Substitutions in an antibody Fv against a MerR family regulator

The target is a MerR family transcriptional regulator from the Terrabacteria group.

Target sequence: MGLFNKGEDVPRYVISVAARLVGTTPHKLRAYERAGLISPARTEGNIRLYSDRDIQRLRRINALTQRGVNLAGVKLILEMEEKRGGR

Starting Fv, numbered sequentially along each chain: VH: EVQLQQSGPELVKPGASVKVSCKASGYISDHAFIYWVKQNHGESLEWIAYIIVFNGRTFYNQKFQGKATVTLDKSSSTAFMHLNSLTSEDSAVYYCAREEGSDQFWGQGTLVTVSA VL: QAVVTQESALTTSPGETVTLTCRSSTGADITGHGPNWVQEKPDHLFSGLIGVTNSRAPGVPARFSGSLTGDKAVLTITGAQTEDEAIYFCALDYSIHLVFGGGTKLTVL

The predicted pose of the binder on its target:
């Protein structure tokens, strides 16, 4: 939470809403987090809050898994994509 | 900027095989996917198969299982699709496509005509 | 086996906003299955427009945007231009099974 947060980085969505926006289950979102693919913000009560940027990344993660890429492979692909575009 | 150049048109008899090539103008990134698509006479598109570049795994549309075999030669930056036991129903334009993140690049298409 | 349905043809004029739709024939929720949007210009010139619902490909004009409402994916062209005359395909991903829609022929007069 810096003075420089962009609107797309603002934590907004609890896990059930994030899962609906991505088209997956809360179970899969937790698995992605355990695999180190996503790191949502947490409230003081330890409730996950996802930003709009998190939703875009989760959509990409979910799309890659649907194409038969395991989570280790997803991590590698995302790292390569980030080097290319910085987005 | 990546371009995909496909091999030229094929005119073949029923029962023959063809091998279509798809050469990238530069390196194929490991995070890329290579797709093969059939465009039917009614201009509808059917997905045939894709290759996950970084590990070489391939996935096929069940409709083309046993009909098509796709491979990638990373050293030449060239993908291949082999179609066997051709019939007139295989006459179509075949495309390769390369997906990298949100980018998608398509080859110019290869016309395959199966005629007695 | 879902069929992916699109309008067969639409006509618009330069400067108008036009929407193209993409849905499963069963009316099922398609969230998480794409869409990806591909443009075919004359002489079989294919290019990707939108990936993963609304992710615009680099170099694609900002007038192209994607959205999704449960059972319907929408490609919106805000301020259509004559060069946007093309056939537009959507594709849905059903876990290692890709399905193309029939394509929408957009005419810009």
């Amino acid at each position: 939470m810096g003075l420089f947060n962009k609107g797309e980085d603002v934590p907004r969505y609890v896990i059930s809403v994030a899962a609906r926006l991505v088209g997956t289950t809360p179970h899969k979102l937790r698995a992605y987090e355990r695999a180190g693919l996503i790191s949502p913000a947490r409230t003081e009560g330890n409730i996950r809050l996802y930003s709009d940027r998190d939703i875009q990344r989760l959509r990409r993660i979910n799309a890659l898994t649907q194409r038969g890429v395991n989570l280790a492979g997803v991590k590698l692909i995302l790292e390569m994509e980030e080097k290319r575009g910085g987005r | 900027e990546v371009q995909l150049q496909q091999s030229g048109p094929e005119l073949v008899k029923p029962g023959a095989s063809v091998k279509v090539s798809c050469k990238a103008s530069g390196y194929i990134s490991d995070h890329a996917f290579i797709y093969w698509v059939k465009q039917n006479h009614g201009e509808s598109l059917e997905w045939i198969a894709y290759i996950i570049v970084f590990n070489g795994r391939t996935f096929y549309n069940q409709k083309f299982q046993g009909k098509a075999t796709v491979t990638l030669d990373k050293s030449s930056s060239t993908a291949f699709m082999h179609l066997n036991s051709l019939t007139s129903e295989d006459s179509a334009v075949y495309y390769c496509a390369r997906e990298e993140g949100s980018d998608q690049f398509w080859g110019q298409g290869t016309l395959v005509t199966v005629s007695a | 086996q879902a069929v992916v349905t699109q309008e067969s043809a639409l006509t618009t004029s330069p400067g108008e906003t036009v929407t193209l739709t993409c849905r499963s024939s069963t009316g099922a929720d398609i969230t998480g299955h794409g869409p990806n949007w591909v443009q075919e210009k004359p002489d079989h010139l294919f290019s990707g427009l939108i990936g993963v619902t609304n992710s615009r490909a680099p170099g694609v004009p900002a007038r192209f945007s994607g959205s999704l409402t449960g059972d319907k994916a929408v490609l919106t062209i805000t301020g259509a231009q004559t060069e946007d005359e093309a056939i537009y395909f959507c594709a849905l991903d059903y876990s290692i099974h890709l399905v193309f829609g029939g394509g929408t022929k957009l005419t810009v007069l």

All structures and binding changes here are computed predictions, not measurements.

The first variant pairs H:I52M with H:E100N (H: and L: mark the heavy and light chains; target residues have no prefix). Judged against the starting parent sequence, it confers greatly diminished predicted binding. H:Ile52 in CDR-H2 rests against Val69, while H:Glu100 has no stable partner. The variant cannot be placed reliably on the target. Flexible methionine may fit Val69 less well, but either substitution could be responsible.

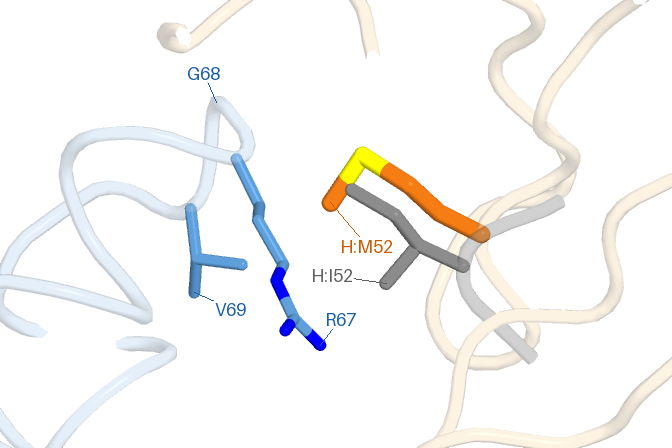
H:I52M overlaid on the parent pose near Arg67, Gly68 and Val69, with the old side chain gray, the new one orange and target residues blue. Dashes in these pictures mark polar contacts in a single prediction; the text counts only contacts that most of the models share.

Together, H:F59M and H:E99D render the modelled binder far less sticky. H:Phe59 only grazes Arg67 and Gly68, but H:Glu99 in CDR-H3 forms salt bridges with Arg60 and Arg67. No dependable pose emerges. Aspartate keeps the charge but is one methylene shorter, so it may fail to reach these arginines.

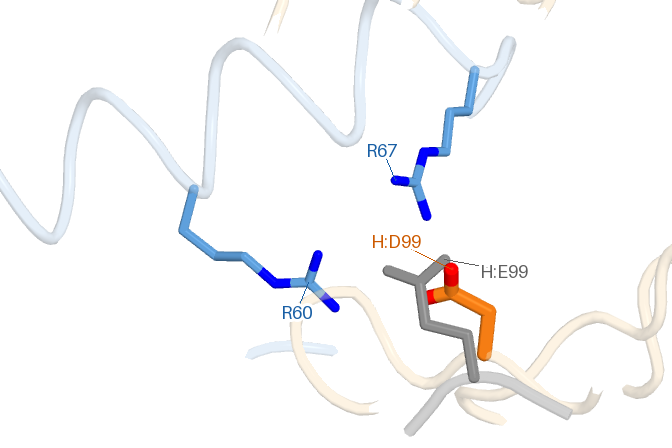
H:E99D overlaid on the parent pose, with Arg60 and Arg67.

With H:F59Y and L:G32Y, affinity is expected to decrease. The backbone of L:Gly32 in CDR-L1 hydrogen-bonds to Gln66, and a tyrosine could crowd that close approach. The variant's placement is uncertain, however, and the new hydroxyl on H:Tyr59 may also contribute.

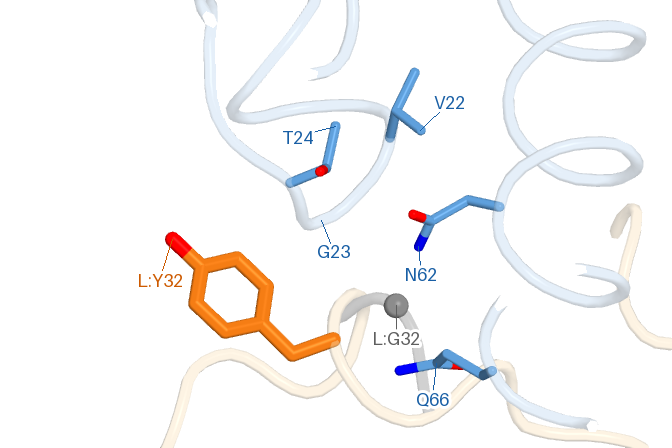
L:G32Y with Val22, Gly23, Thr24, Asn62 and Gln66.

Under L:D93W, predicted binding is better. This CDR-L3 position trades a salt bridge with Arg67 for packing against the same residue, plausibly because an indole offers arginine a broad face for cation–π contact. The pose also shifts: H:His31 gains Leu76, H:Phe33 gains Ile77 and H:Ile52 gains Gly68. Meanwhile H:Asp30 leaves Met80, H:His31 leaves Glu81 and H:Tyr35 loses its hydrogen bond to Arg67. The benefit may therefore lie partly in the reseating. This variant becomes the parent sequence.

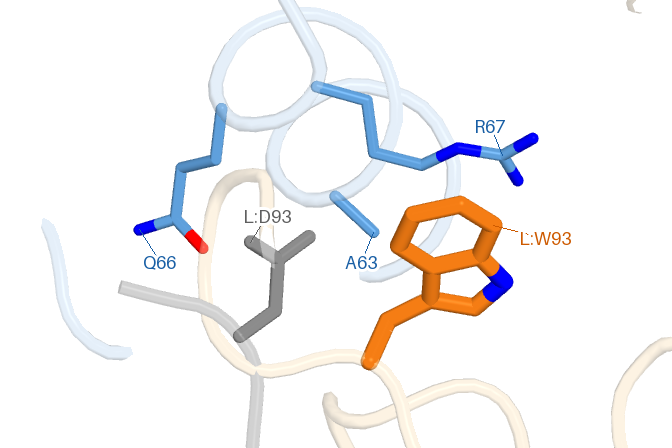
L:D93W with Ala63, Gln66 and Arg67.

Combining H:Y50G with H:D103N badly hurts computed binding. In the parent, H:Tyr50 hydrogen-bonds to the Arg67 backbone and H:Asp103 forms a salt bridge with Arg84. Glycine removes the entire phenolic side chain, asparagine removes the charge, and the Fv no longer settles into a convincing pose.

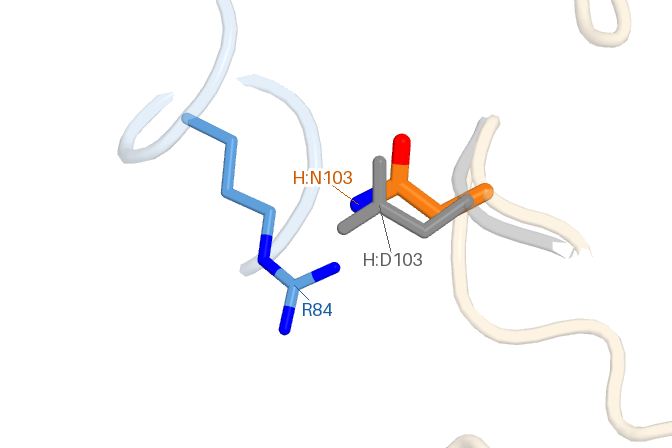
H:D103N overlaid on the parent pose, with Arg84.

The variant carrying H:Y50T and H:R57I is predicted to bind much less avidly than the parent sequence. H:Tyr50 and H:Arg57 hydrogen-bond to the backbone of Arg67 and Gly68, respectively, where a target helix gives way to a loop. Threonine is probably too short to do this, and the isoleucine side chain cannot hydrogen-bond. The resulting complex is too uncertain to read.

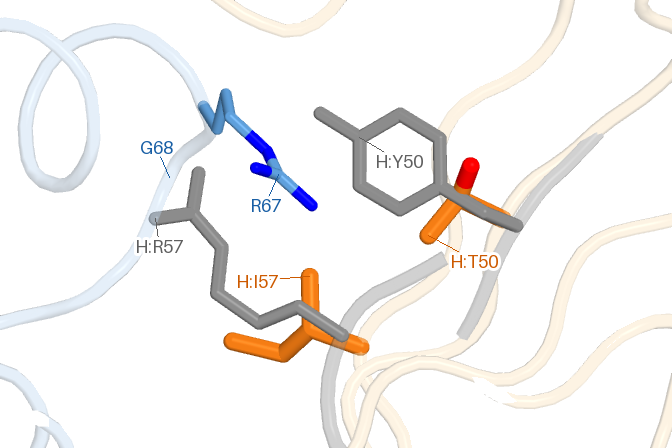
H:R57I and H:Y50T overlaid on the parent pose, with Arg67 and Gly68.

Relative to the parent sequence, L:T31N confers essentially no change in predicted binding. Both small polar side chains lie against Arg59. Elsewhere H:Phe54 picks up Asn70 and H:Asn55 hydrogen-bonds to the Gly68 backbone, without evident benefit. The substitution is not kept.

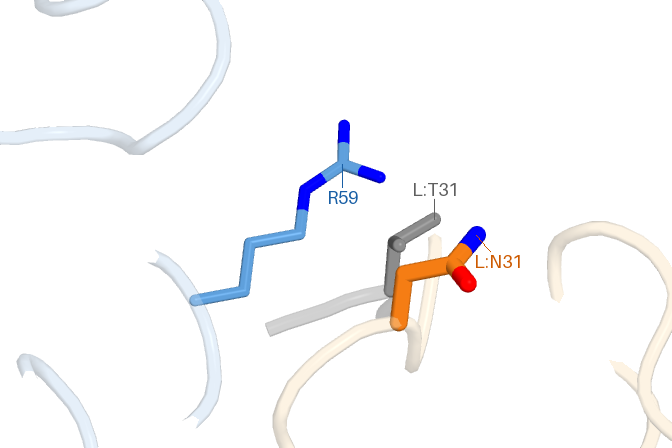
L:T31N beside Arg59.

Introducing H:Y35W and L:H33Q makes the modelled binder stickier. Neither old residue holds a consistent contact in the parent. Now H:Trp35 brushes Arg67 and L:Gln33 brushes Arg60 and Ala63, while H:Phe33 loses Leu64. Such light contacts do not explain the gain or show which substitution supplies it. Both join the parent sequence.

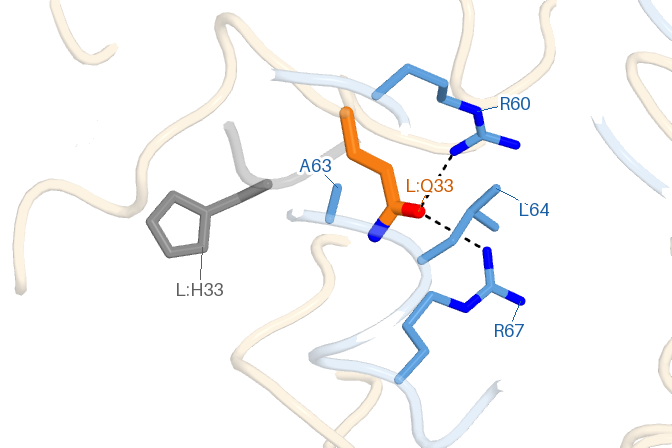
L:H33Q with Arg60, Ala63, Leu64 and Arg67, the old binder overlaid on the new pose.

With L:G32V, predicted affinity decreases. The glycine sits just within reach of Arg59, Arg60 and Ala63, whereas valine presses against Arg59. A branched side chain may hold CDR-L1 away from this helix, or strain a backbone conformation that suits glycine.

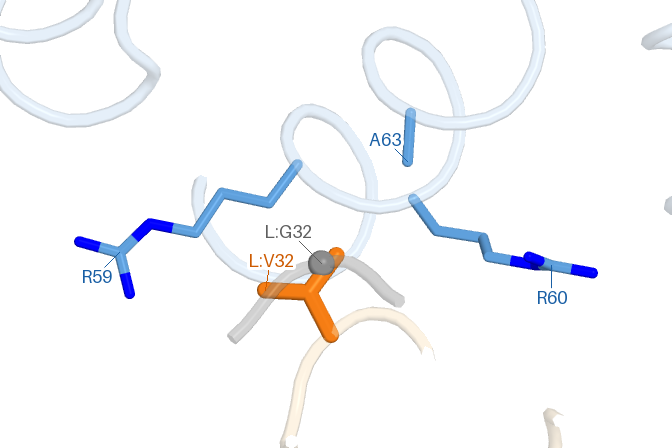
L:G32V with Arg59, Arg60 and Ala63.

Under H:F33W, computed binding is far worse. H:Phe33 in CDR-H1 nestles among Arg67, Val69 and Ile77, and with tryptophan there is no trustworthy pose. This largely nonpolar site seems to accommodate a phenyl ring but not the larger indole.

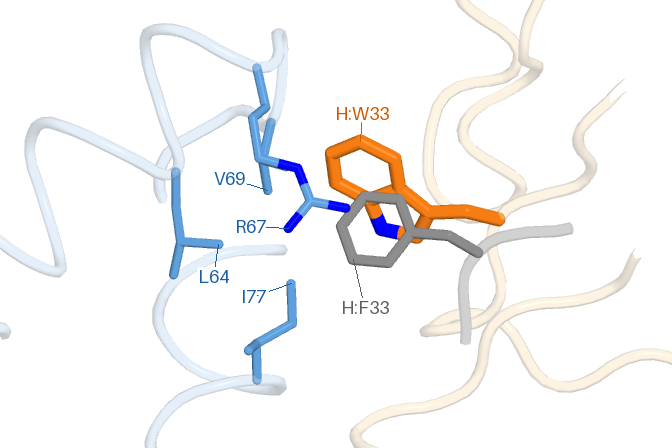
H:F33W with Leu64, Arg67, Val69 and Ile77.

The pair H:S102G and L:N54G helps predicted binding. Neither original side chain engages the target steadily. Afterwards H:Gly102 in CDR-H3 just reaches Glu81, and L:Gly54 in CDR-L2 still has no partner. Glycine might let the loops settle more comfortably, but the contacts offer little explanation. Both substitutions are carried into the parent sequence.

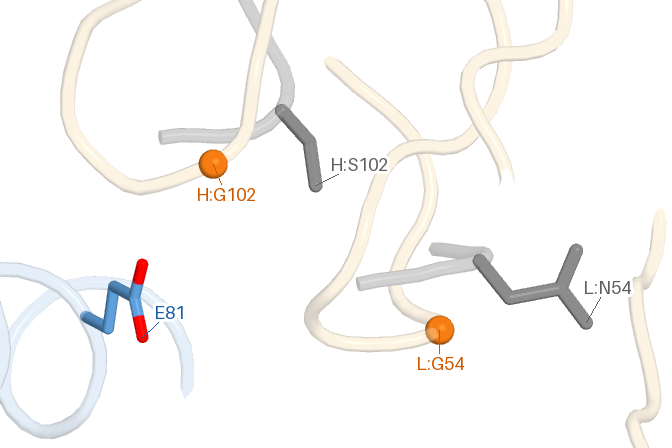
H:S102G and L:N54G, with Glu81.

The variant with H:D103N and L:D29N is expected to bind about as well as the parent sequence. The aspartates form salt bridges with Arg84 and Arg59, respectively. Both bridges disappear, although L:Asn29 still leans on Arg59, H:Asn103 skims Arg84 and H:Phe33 regains Leu64. These charges appear dispensable, which suggests that losing H:Tyr50 was the main problem when H:D103N accompanied H:Y50G. The parent sequence stays unchanged.

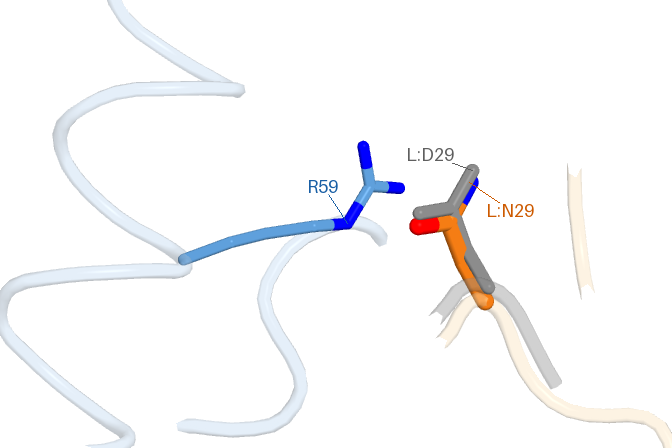
L:D29N beside Arg59.

Compared with the parent sequence, H:H31Y plus L:W93G confers sharply diminished predicted binding. H:Tyr31 keeps the histidine's contacts with Leu76, Ile77 and Met80, but L:Gly93 lets go of Arg67. CDR-L1 also rearranges: L:Thr31 gains a hydrogen bond to Arg59 but leaves Gln56, L:Asp29 stops packing against Arg59, and L:Gly32 loses its backbone hydrogen bond to Arg60. H:Phe33 recovers Leu64. The missing indole is the likelier cause, though it is not tested alone.

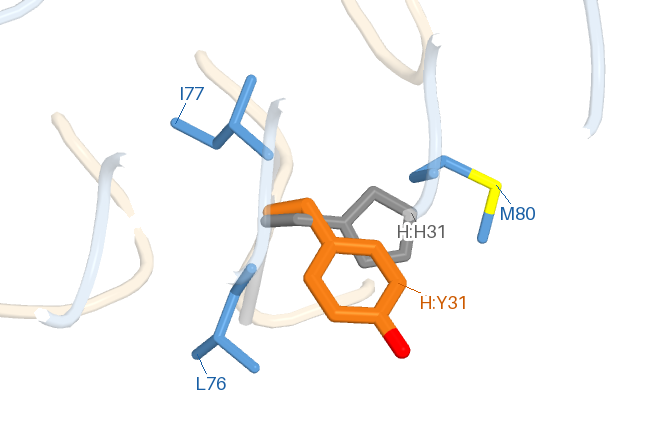
H:H31Y with Leu76, Ile77 and Met80.

Together, L:D29H and L:G32D leave the modelled binder much less sticky. L:His29 gives up the salt bridge and packing with Arg59, and L:Asp32 lies against Arg59 in place of the glycine's backbone bond to Arg60. L:Thr31 loses Gln56 and Arg59, and a new backbone hydrogen bond from H:Glu100 to Arg84 does not compensate. An acid looks attractive beside these arginines, but close approach probably matters more.

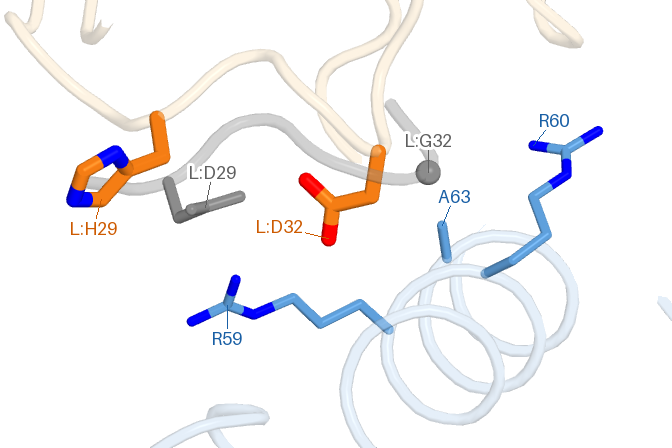
L:G32D and L:D29H with Arg59, Arg60 and Ala63.

With H:H31L and L:W93Q, affinity is predicted to fall. Leucine abandons the histidine's seat on Leu76, Ile77 and Met80, making only glancing contact with Met80 and Arg84. L:Gln93 still lies against Arg67 and adds a hydrogen bond to it. The pose shifts, taking H:Ile52 and H:Phe59 off Gly68 and moving H:Phe54 from Ala72 to Ile77, while H:Phe33 reaches Leu64 and the H:Gly101 backbone bonds to Glu81. The new contacts apparently do not replace what the rings provide, and the variant is set aside.

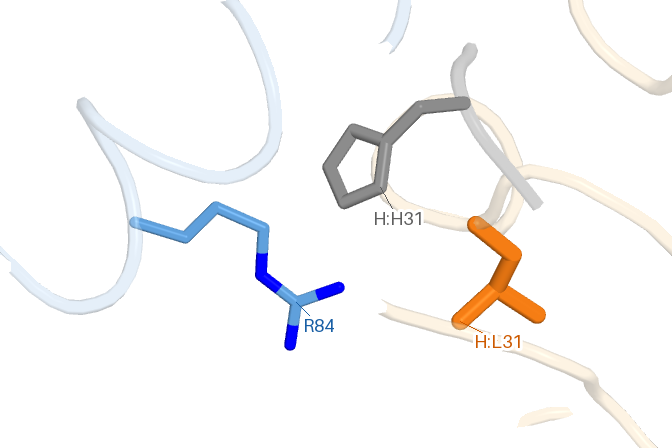
H:H31L with Arg84, the old binder overlaid on the new pose.

The best design carries H:Y35W, H:S102G, L:H33Q, L:N54G and L:D93W. It is predicted to bind far better than the starting Fv, with a confidently modelled interface.

Final sequence: VH: EVQLQQSGPELVKPGASVKVSCKASGYISDHAFIWWVKQNHGESLEWIAYIIVFNGRTFYNQKFQGKATVTLDKSSSTAFMHLNSLTSEDSAVYYCAREEGGDQFWGQGTLVTVSA VL: QAVVTQESALTTSPGETVTLTCRSSTGADITGQGPNWVQEKPDHLFSGLIGVTGSRAPGVPARFSGSLTGDKAVLTITGAQTEDEAIYFCALWYSIHLVFGGGTKLTVL

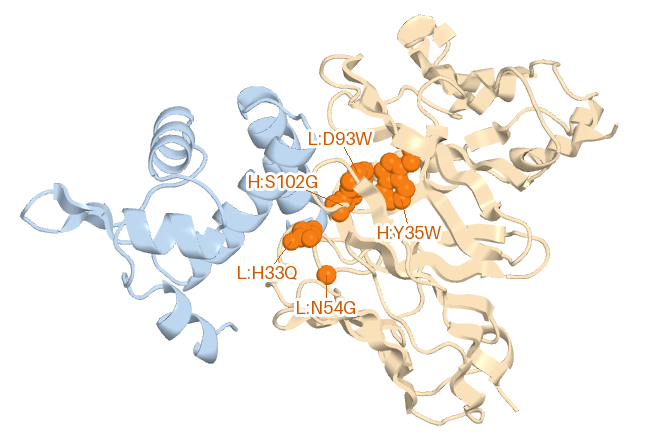
The final complex, with the target pale blue, the binder pale orange and side chains that differ from the start as orange spheres.

The predictions favor a binder that surrounds Arg67 and grips the loop after it. Tryptophan is preferred to aspartate at L:93, the only gain traced to a single substitution. H:Phe33, H:Tyr50 and L:Ile96 also enclose this arginine, and H:Glu99 supplies the countercharge. The backbone at Arg67 and Gly68 appears to want long hydrogen-bond donors, as in H:Tyr50 and H:Arg57. The neighboring nonpolar surface, from Val69 to Met80, suits H:Ile52 and the rings of H:His31, H:Phe33 and H:Phe54.

Beside Arg59 and Arg60, the predictions favor glycine at L:32, since every variant replacing it fares worse. They also favor H:Trp35 with L:Gln33, and H:Gly102 with L:Gly54, for reasons the contacts leave open, while the salt bridges to Arg59 and Arg84 seem optional. The changes to avoid are tryptophan at H:33, a side chain at L:32 and, on the evidence of paired substitutions, trimming H:Tyr50, H:Glu99 or L:Trp93.